Q: The target is a PD-(D/E)XK nuclease superfamily protein from Chitinophagaceae.

Target sequence: MKKYSYSITVTADLRAAFEEGDINRIINELNAVIGSIPYDLWRADTEFIFHIITLLTFKNVGIDLSAEVHGSKGRADVIVKTKRFIYVLELKLDASAREALDQIFEKGYLQPYAGDERKKLAIGIGFSAEQRNIADHCVKEL

Starting nanobody, numbered sequentially along its chain: QVQLVETGGGLVQPGGSLRLSCTASGFTSDIVLWTWYRQAPGKQRELVAVIPNFGDPANYTDSVRGRFTISRDNTKNMVYLQMNSLKPEDTAVYYCNVLWNDSWGQGTQVTVSS

Backbone model:
Amino acid sequence: MKKYSYSITVTADLRAAFEEGDINRIINELNAVIGSIPYDLWRADTEFIFHIITLLTFKNVGIDLSAEVHGSKGRADVIVKTKRFIYVLELKLDASAREALDQIFEKGYLQPYAGDERKKLAIGIGFSAEQRNIADHCVKEL
Amino acid sequence: QVQLVETGGGLVQPGGSLRLSCTASGFTSDIVLWTWYRQAPGKQRELVAVIPNFGDPANYTDSVRGRFTISRDNTKNMVYLQMNSLKPEDTAVYYCNVLWNDSWGQGTQVTVSS
């Protein structure tokens, strides 16, 4: 895959996956983003680089979709709204996807959308710092 | 691709200061993260500092935190590295780059020696 125009190529594929409701494709495209980070950048400050890259990725998704992203070292909460879907994603570095998914419900991240008619998808995502990829993911439809 | 040109290196005494500049040209509309690296003789290139193009906080490797400051000028496609309190251990060729760019400039030599 050619990497000259990262924001056009990477985010377009990810935006299409969100519009289609294709969870496996969303996971694959997020893996592609993480795997594209130079190793010496990643290892220099893994939590900071994870934070910056997730923030950049989802801000760019938000150019054409409605996306809200909040993060701190080692985690990101993301809301993506398409015509058909409302996604709430919780991404955690070196934690399980189950822990991430449970946090979505513990924090009530979907509550503001309870009256919205679109299908809601909660996705917990666990990244492995060592493998530089998504180690697991959990999905719950509402 | 983005082409990078580094300037501002030189010979300084310990405790001195230098300001490095980096100009990006070519396909610059997709710049999202500016980086500075350095490479001392016989060592691997190591990250020094980063700054996002959207203005959120810079970060630094521990050995330079408090002494070096990265900044950017998006209207000129430039990034800077202000280096204060220089130590002999800072001697290296310094390179700037941007995330996901696989072309490197020539770098600029910084030598800290009494």
């Amino acid at each position: 895959m050619k990497k000259y125009s990262y924001s056009i190529t990477v985010t377009a594929d990810l935006r299409a996956a969100f519009e289609e409701g294709d969870i496996n494709r969303i996971i694959n495209e997020l893996n592609a983003v993480i795997g594209s980070i130079p190793y010496d950048l990643w290892r220099a400050d893994t939590e900071f680089i994870f934070h910056i890259i997730t923030l950049l990725t989802f801000k760019n998704v938000g150019i054409d979709l409605s996306a809200e992203v909040h993060g701190s070292k080692g985690r990101a909460d993301v809301i993506v709204k398409t015509k058909r879907f409302i996604y709430v994603l919780e991404l955690k570095l070196d934690a399980s996807a189950r822990e991430a998914l449970d946090q979505i419900f513990e924090k009530g991240y979907l509550q503001p959308y309870a009256g919205d008619e679109r299908k809601k998808l909660a996705i917990g995502i666990g990244f492995s710092a060592e493998q530089r990829n998504i180690a697991d993911h959990c999905v719950k439809e509402l | 691709q983005v082409q990078l040109v580094e300037t501002g290196g030189g010979l300084v005494q310990p405790g001195g200061s230098l300001r490095l500049s980096c100009t990006a040209s070519g396909f610059t509309s997709d710049i999202v993260l500016w980086t500075w690296y350095r490479q001392a003789p016989g060592k691997q290139r190591e990250l020094v500092a980063v700054i996002p193009n959207f203005g959120d906080p810079a970060n630094y490797t521990d050995s330079v935190r408090g002494r070096f400051t990265i900044s950017r000028d998006n209207t000129k496609n430039m990034v800077y590295l202000q280096m204060n309190s220089l130590k002999p251990e800072d001697t290296a060729v310094y390179y700037c780059n941007v995330l996901w760019n696989d072309s490197w400039g020539q770098g600029t030599q910084v030598t800290v020696s009494s």

A: All structures and outcomes here are computer predictions, and none is a laboratory measurement.

Q: What does L33G do in the binder's CDR1?

A: Predicted affinity is lower, so the starting design stays. Leu33 only grazes the target's Leu41 and Ile52, yet with glycine the complex has no reliable arrangement. Losing the side chain may leave a gap or loosen the loop.

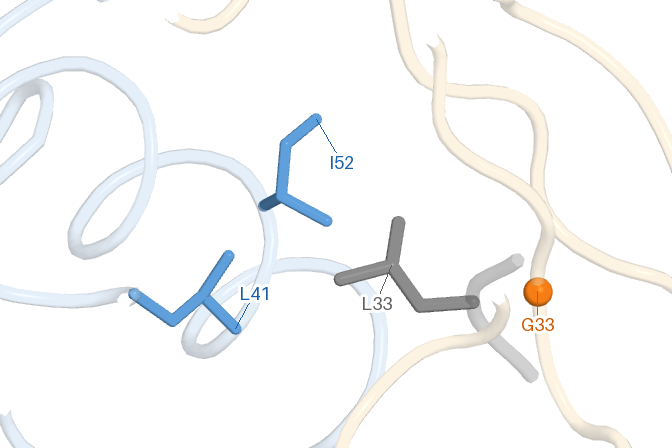
L33G beside the target's Leu41 and Ile52, with the old side chain gray, the new one orange and target residues blue. In every panel, a dashed line is a polar contact in that particular model; the discussion ignores those that don't recur across predictions.

Q: What about F54M+W100E, in CDR2 and CDR3?

A: The pair lowers predicted affinity. Phe54 originally rests on the target's Leu56, while Trp100 lies against its Tyr6, Val33 and Ser36 and hydrogen bonds to that serine. With both rings gone, the binding position is uncertain. Glutamate seems ill suited to Trp100's largely nonpolar site, but the two effects cannot be separated.

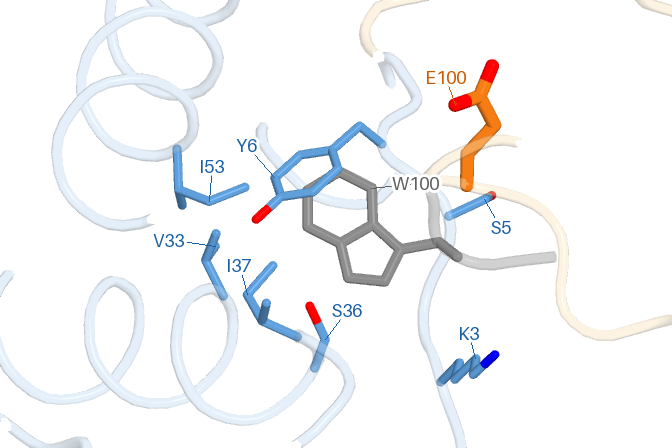
W100E with target residues including Tyr6, Val33 and Ser36.

Q: And L33T+N59S?

A: Predicted affinity is much lower. Asn59, in CDR2, had hydrogen bonded to the target's Asp45 and leaned on its Phe48; the variant cannot be placed with confidence. Both replacements are shorter and may fall short of their partners.

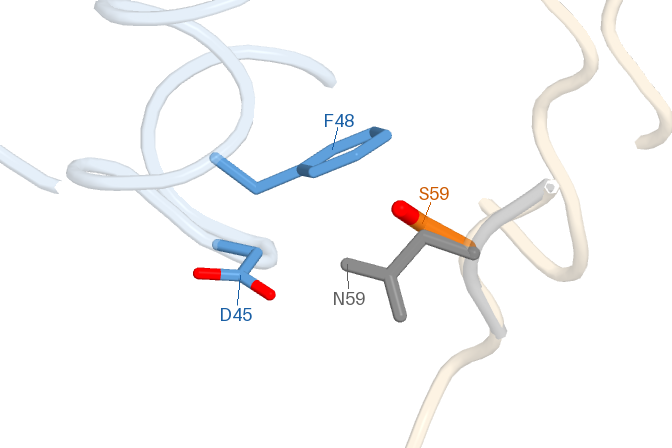
N59S laid onto the earlier design's pose, with the target's Asp45 and Phe48.

Q: How does F54R fare?

A: It gives lower predicted affinity. Phe54's contact with the target's Leu56 gives way to an unresolved binding position, suggesting that a flexible, charged chain is a poor stand-in for the nonpolar ring.

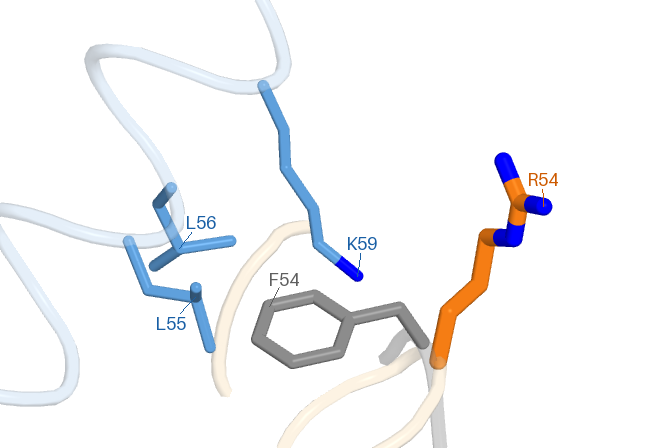
F54R laid onto the earlier design's pose, with the target's Leu55, Leu56 and Lys59.

Q: What happens with I31W, in CDR1?

A: Predicted affinity is much higher, making this the best design so far. Ile31 had no persistent contact, whereas tryptophan reaches the target's Lys59, Asn60 and Ile63. The binder shifts: its Ser29 gains a hydrogen bond to the target's Asn60, while its Asn59 loses the one to Asp45. The broad ring probably helps by covering previously unused surface.

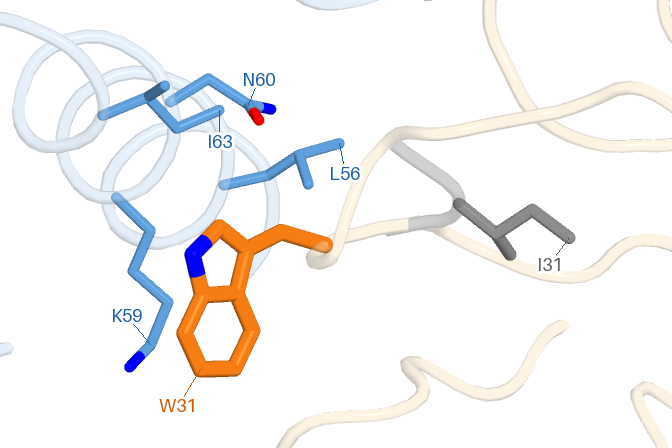
I31W, with the old binder laid onto the new pose, near the target's Leu56, Lys59, Asn60 and Ile63.

Q: Building on that, what does L99A do in CDR3?

A: Predicted affinity is lower, and the leucine stays. Leu99 sits against the target's Pro38, while alanine merely brushes its Ser5, Tyr6 and Leu41. A methyl group is probably too small to fill this space.

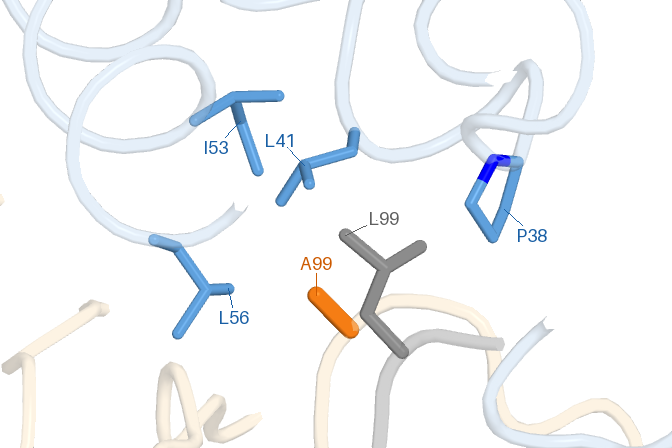
L99A with the target's Pro38, Leu41, Ile53 and Leu56.

Q: What about F27L, in CDR1?

A: Predicted affinity is about the same, and the substitution is not kept. Neither side chain makes lasting contact with the target. The binder's Asn59 regains its hydrogen bond to Asp45, without evident benefit.

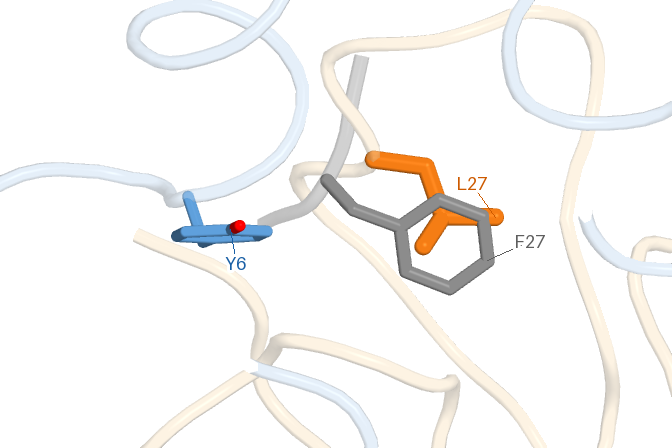
F27L with the target's Tyr6.

Q: How does V32M+W100V compare?

A: Its predicted affinity is lower. The binder's Val32 had rested on the target's Tyr6, but methionine only skims Leu56. Trp100 had spread across the target's Tyr6, Ser7, Val10, Val33, Ser36 and Leu56, hydrogen bonding to Ser36; valine hardly reaches Tyr6. Losing that coverage is a plausible cause, though Met32 may contribute.

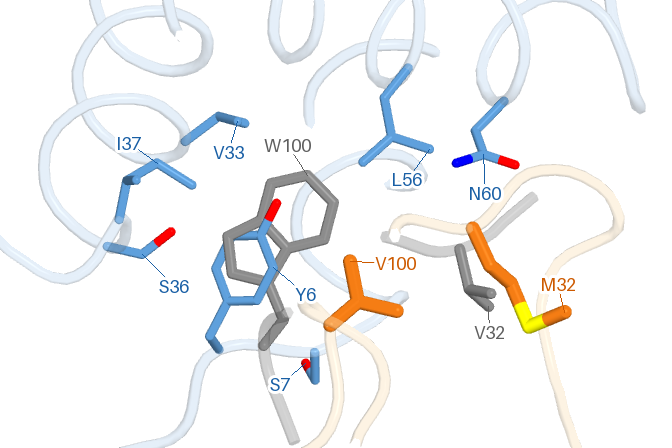
V32M+W100V with target residues including Tyr6, Val33, Ser36 and Leu56.

Q: What does P57V do in CDR2?

A: Predicted affinity is higher, and this becomes the best design so far, carrying I31W+P57V. Valine keeps proline's contact with the target's Phe48 and adds Val69, on a strand. As the binder shifts, its Asn59 settles against the target's Ala44 and Asp45, hydrogen bonding to the latter's backbone. Both the extra nonpolar contact and release from proline's rigidity could help.

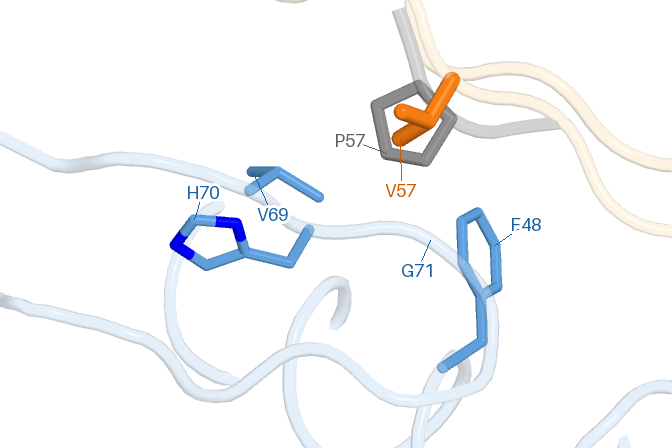
P57V, with the old binder laid onto the new pose, near the target's Phe48, Val69, His70 and Gly71.

Q: With those two in place, what about N59Y?

A: It lowers predicted affinity. Tyrosine touches the target's Ala44, Asp45 and Phe48 as asparagine did, but loses the backbone hydrogen bond. The binder's Val57 also parts from Val69. A small amide may fit this spot better than a bulky ring.

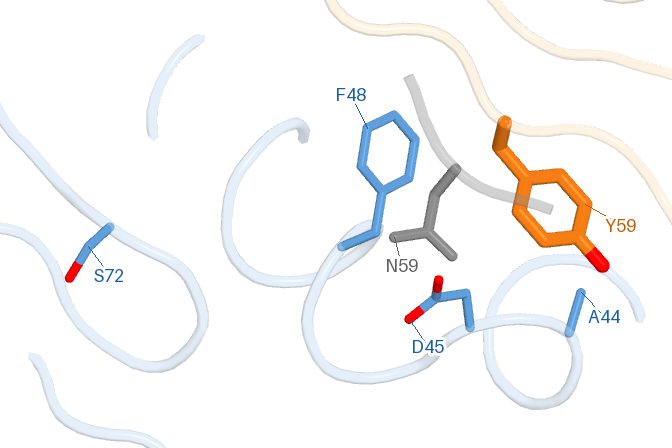
N59Y with the target's Ala44, Asp45, Phe48 and Ser72.

Q: And S29D+D30N, in CDR1?

A: Predicted affinity is essentially unchanged, so the pair is set aside. Both positions only graze the target's Asn60 before and after, with Asp29 also brushing Tyr6. Moving a negative charge along this rim seems to matter little.

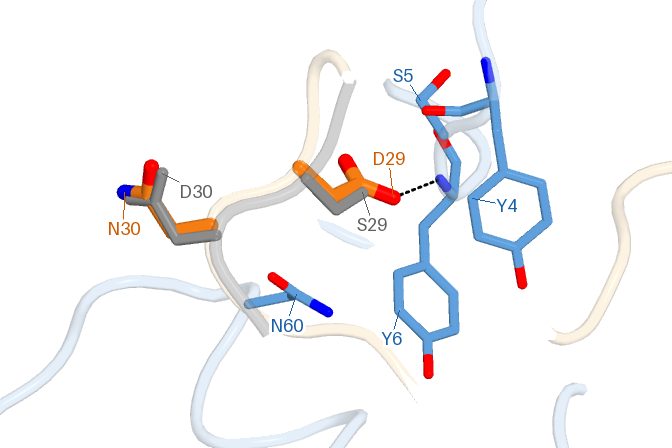
S29D+D30N with the target's Tyr4, Ser5, Tyr6 and Asn60.

Q: What comes of N59I?

A: Lower predicted affinity. Isoleucine lies against the target's Phe48 and Ile49, giving up Ala44 and Asp45, and its side chain cannot hydrogen bond. The binder shifts, and its Val50, Phe54 and Val57 each lose a contact. Asparagine may help hold CDR2 in register.

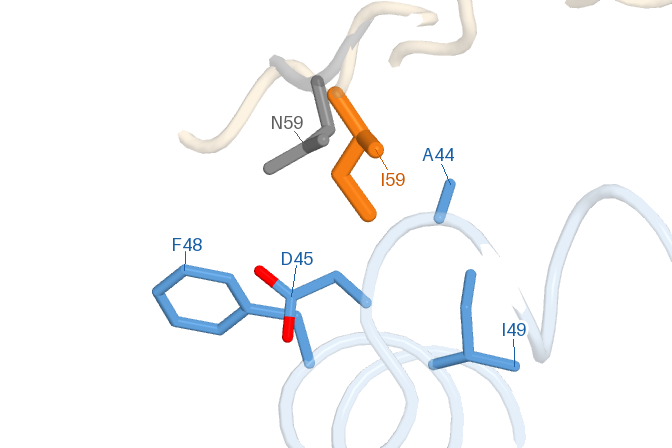
N59I, with the old binder laid onto the new pose, near the target's Ala44, Asp45, Phe48 and Ile49.

Q: How does F54Y fare?

A: Predicted affinity is lower. Phe54 now nestles among the target's Ile52, Leu55, Leu56, Lys59 and Val69. Tyrosine keeps all but Val69 and adds hydrogen bonds to the backbone of Ile52 and Leu56, while the binder's Val57 also loses Val69. The new bonds may not repay the cost of burying a hydroxyl in a greasy site.

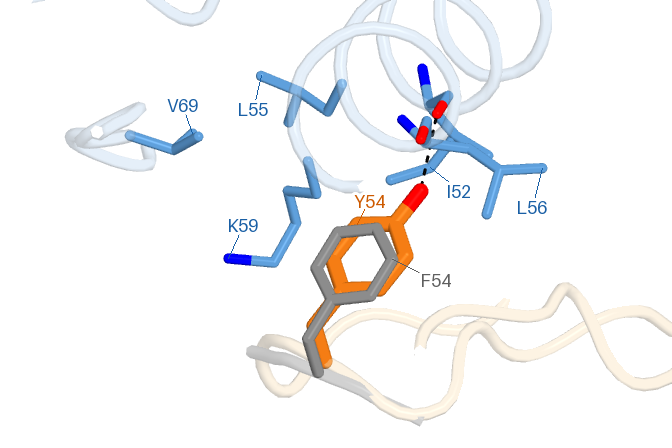
F54Y with the target's Ile52, Leu55, Leu56, Lys59 and Val69.

Q: And F54Q?

A: Predicted affinity is much lower. Glutamine holds none of phenylalanine's contacts steadily. The binder moves, and its Asn59 loses the hydrogen bond to the target's Asp45. The nonpolar ring appears to anchor CDR2 in a way a polar chain cannot.

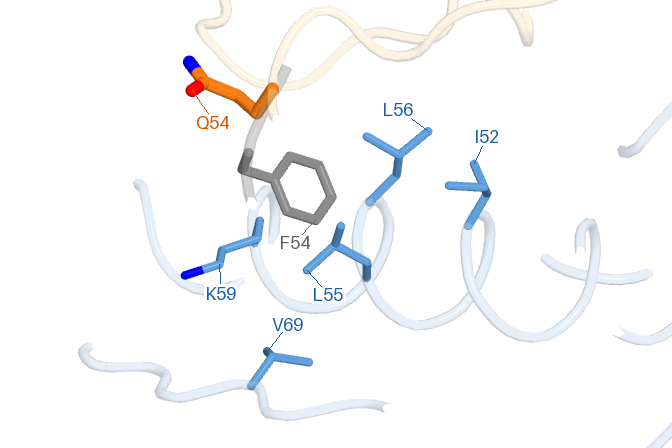
F54Q with the target's Ile52, Leu55, Leu56, Lys59 and Val69.

Q: What does L33M+N59R do?

A: Together they lower predicted affinity. The binder's Leu33 now contacts the target's Leu41 and Ile52, and methionine retains only Leu41. Arginine keeps Phe48 and forms a salt bridge with Asp45, but loses Ala44 and the backbone hydrogen bond as the binder shifts. Either substitution could be responsible; the salt bridge does not rescue the pair.

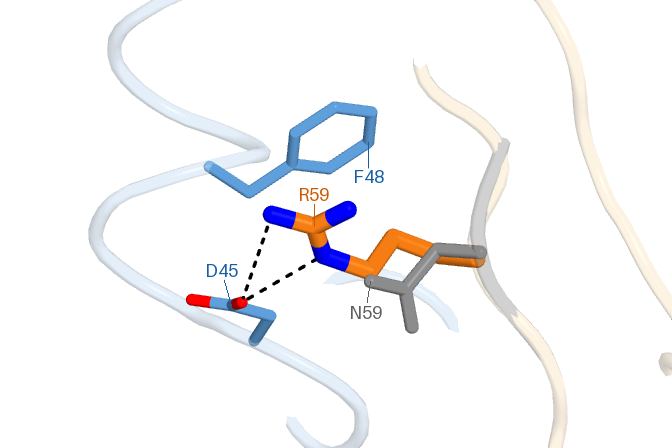
N59R, with the old binder laid onto the new pose, near the target's Asp45 and Phe48.

Q: What about V50L+G55V, both in CDR2?

A: Predicted affinity is higher, and both join the best design so far. Leucine keeps Val50's contact with the target's Phe48 and extends to Leu41. Gly55 had no stable contact, but valine meets the target's Val69, while the binder's Val57 trades Val69 for Ser72. Fuller nonpolar packing probably explains the gain, though neither substitution can be credited alone.

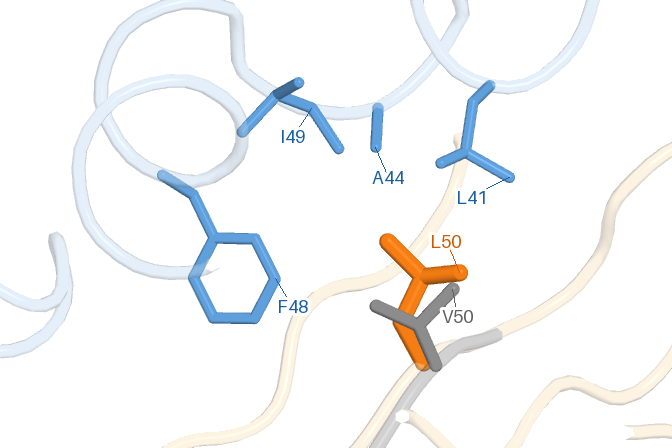
V50L with the target's Leu41, Ala44, Phe48 and Ile49.

Q: On that design, what does S29T do?

A: Predicted affinity stays about level, and serine is retained. Threonine turns a glancing contact with the target's Asn60 into a closer one, apparently too little to matter.

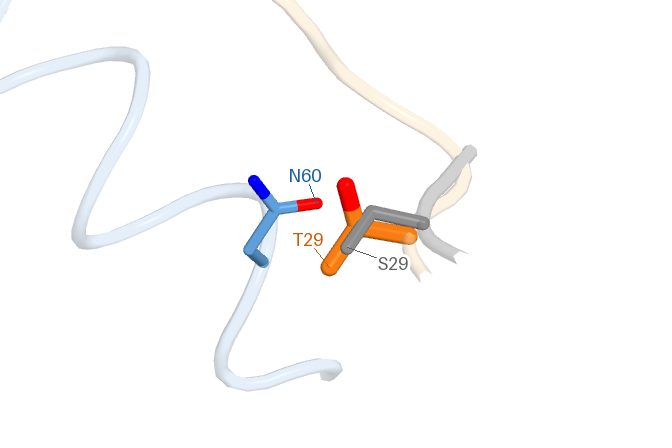
S29T with the target's Asn60.

Q: And S29N?

A: Predicted affinity is lower. Asparagine, like serine, only skims the target's Asn60, so its own contacts do not explain this. Elsewhere, the binder's Trp31 loses its packing and hydrogen bond with Asn60 while gaining the target's Leu55 and Leu65, and Leu50 loses Leu41. The cost may be indirect.

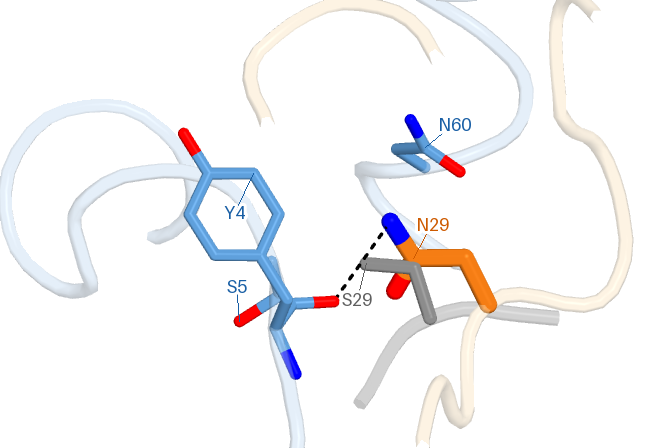
S29N with the target's Tyr4, Ser5 and Asn60.

Q: Which design is best overall?

A: The one carrying I31W+V50L+G55V+P57V, with a confidently modelled interface and much higher predicted affinity than the start.

Final sequence: QVQLVETGGGLVQPGGSLRLSCTASGFTSDWVLWTWYRQAPGKQRELVALIPNFVDVANYTDSVRGRFTISRDNTKNMVYLQMNSLKPEDTAVYYCNVLWNDSWGQGTQVTVSS

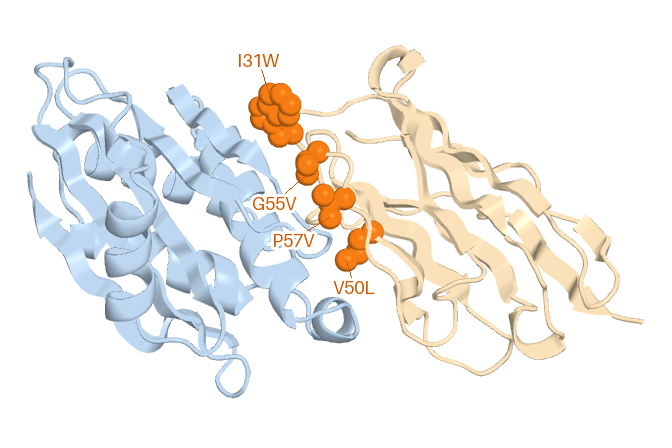
The whole final complex, with the target pale blue, the binder pale orange and side chains that differ from the start as orange spheres.

Q: What does this target want from a binder?

A: The predictions favor broad nonpolar coverage of its helical face. That means tryptophan at binder position 31 against the target's Lys59 and Asn60, and phenylalanine at 54 against its Leu55, Leu56 and Lys59. Trp100, over the target's Tyr6 and Val33, also looks worth keeping, although it was only replaced in pairs.

Around these rings, the predictions favor aliphatic side chains: the binder's Leu33 on the target's Ile52, Leu50 on Leu41 and Phe48, Val55 on Val69, Val57 on Phe48, and Leu99 on Pro38 and Leu41. At binder position 59 they favor asparagine, hydrogen bonded to the backbone of the target's Asp45. The binder's Tyr37 and Asp102 add polar links to the target's Asp40 and Lys3, but their importance is untested.

The predictions argue against shrinking the binder's Leu33 or Leu99, putting polar or charged groups at 54, placing bulky or greasy residues at 59, and using asparagine at 29. An added hydrogen bond or salt bridge does not ensure higher predicted affinity when nearby packing is lost.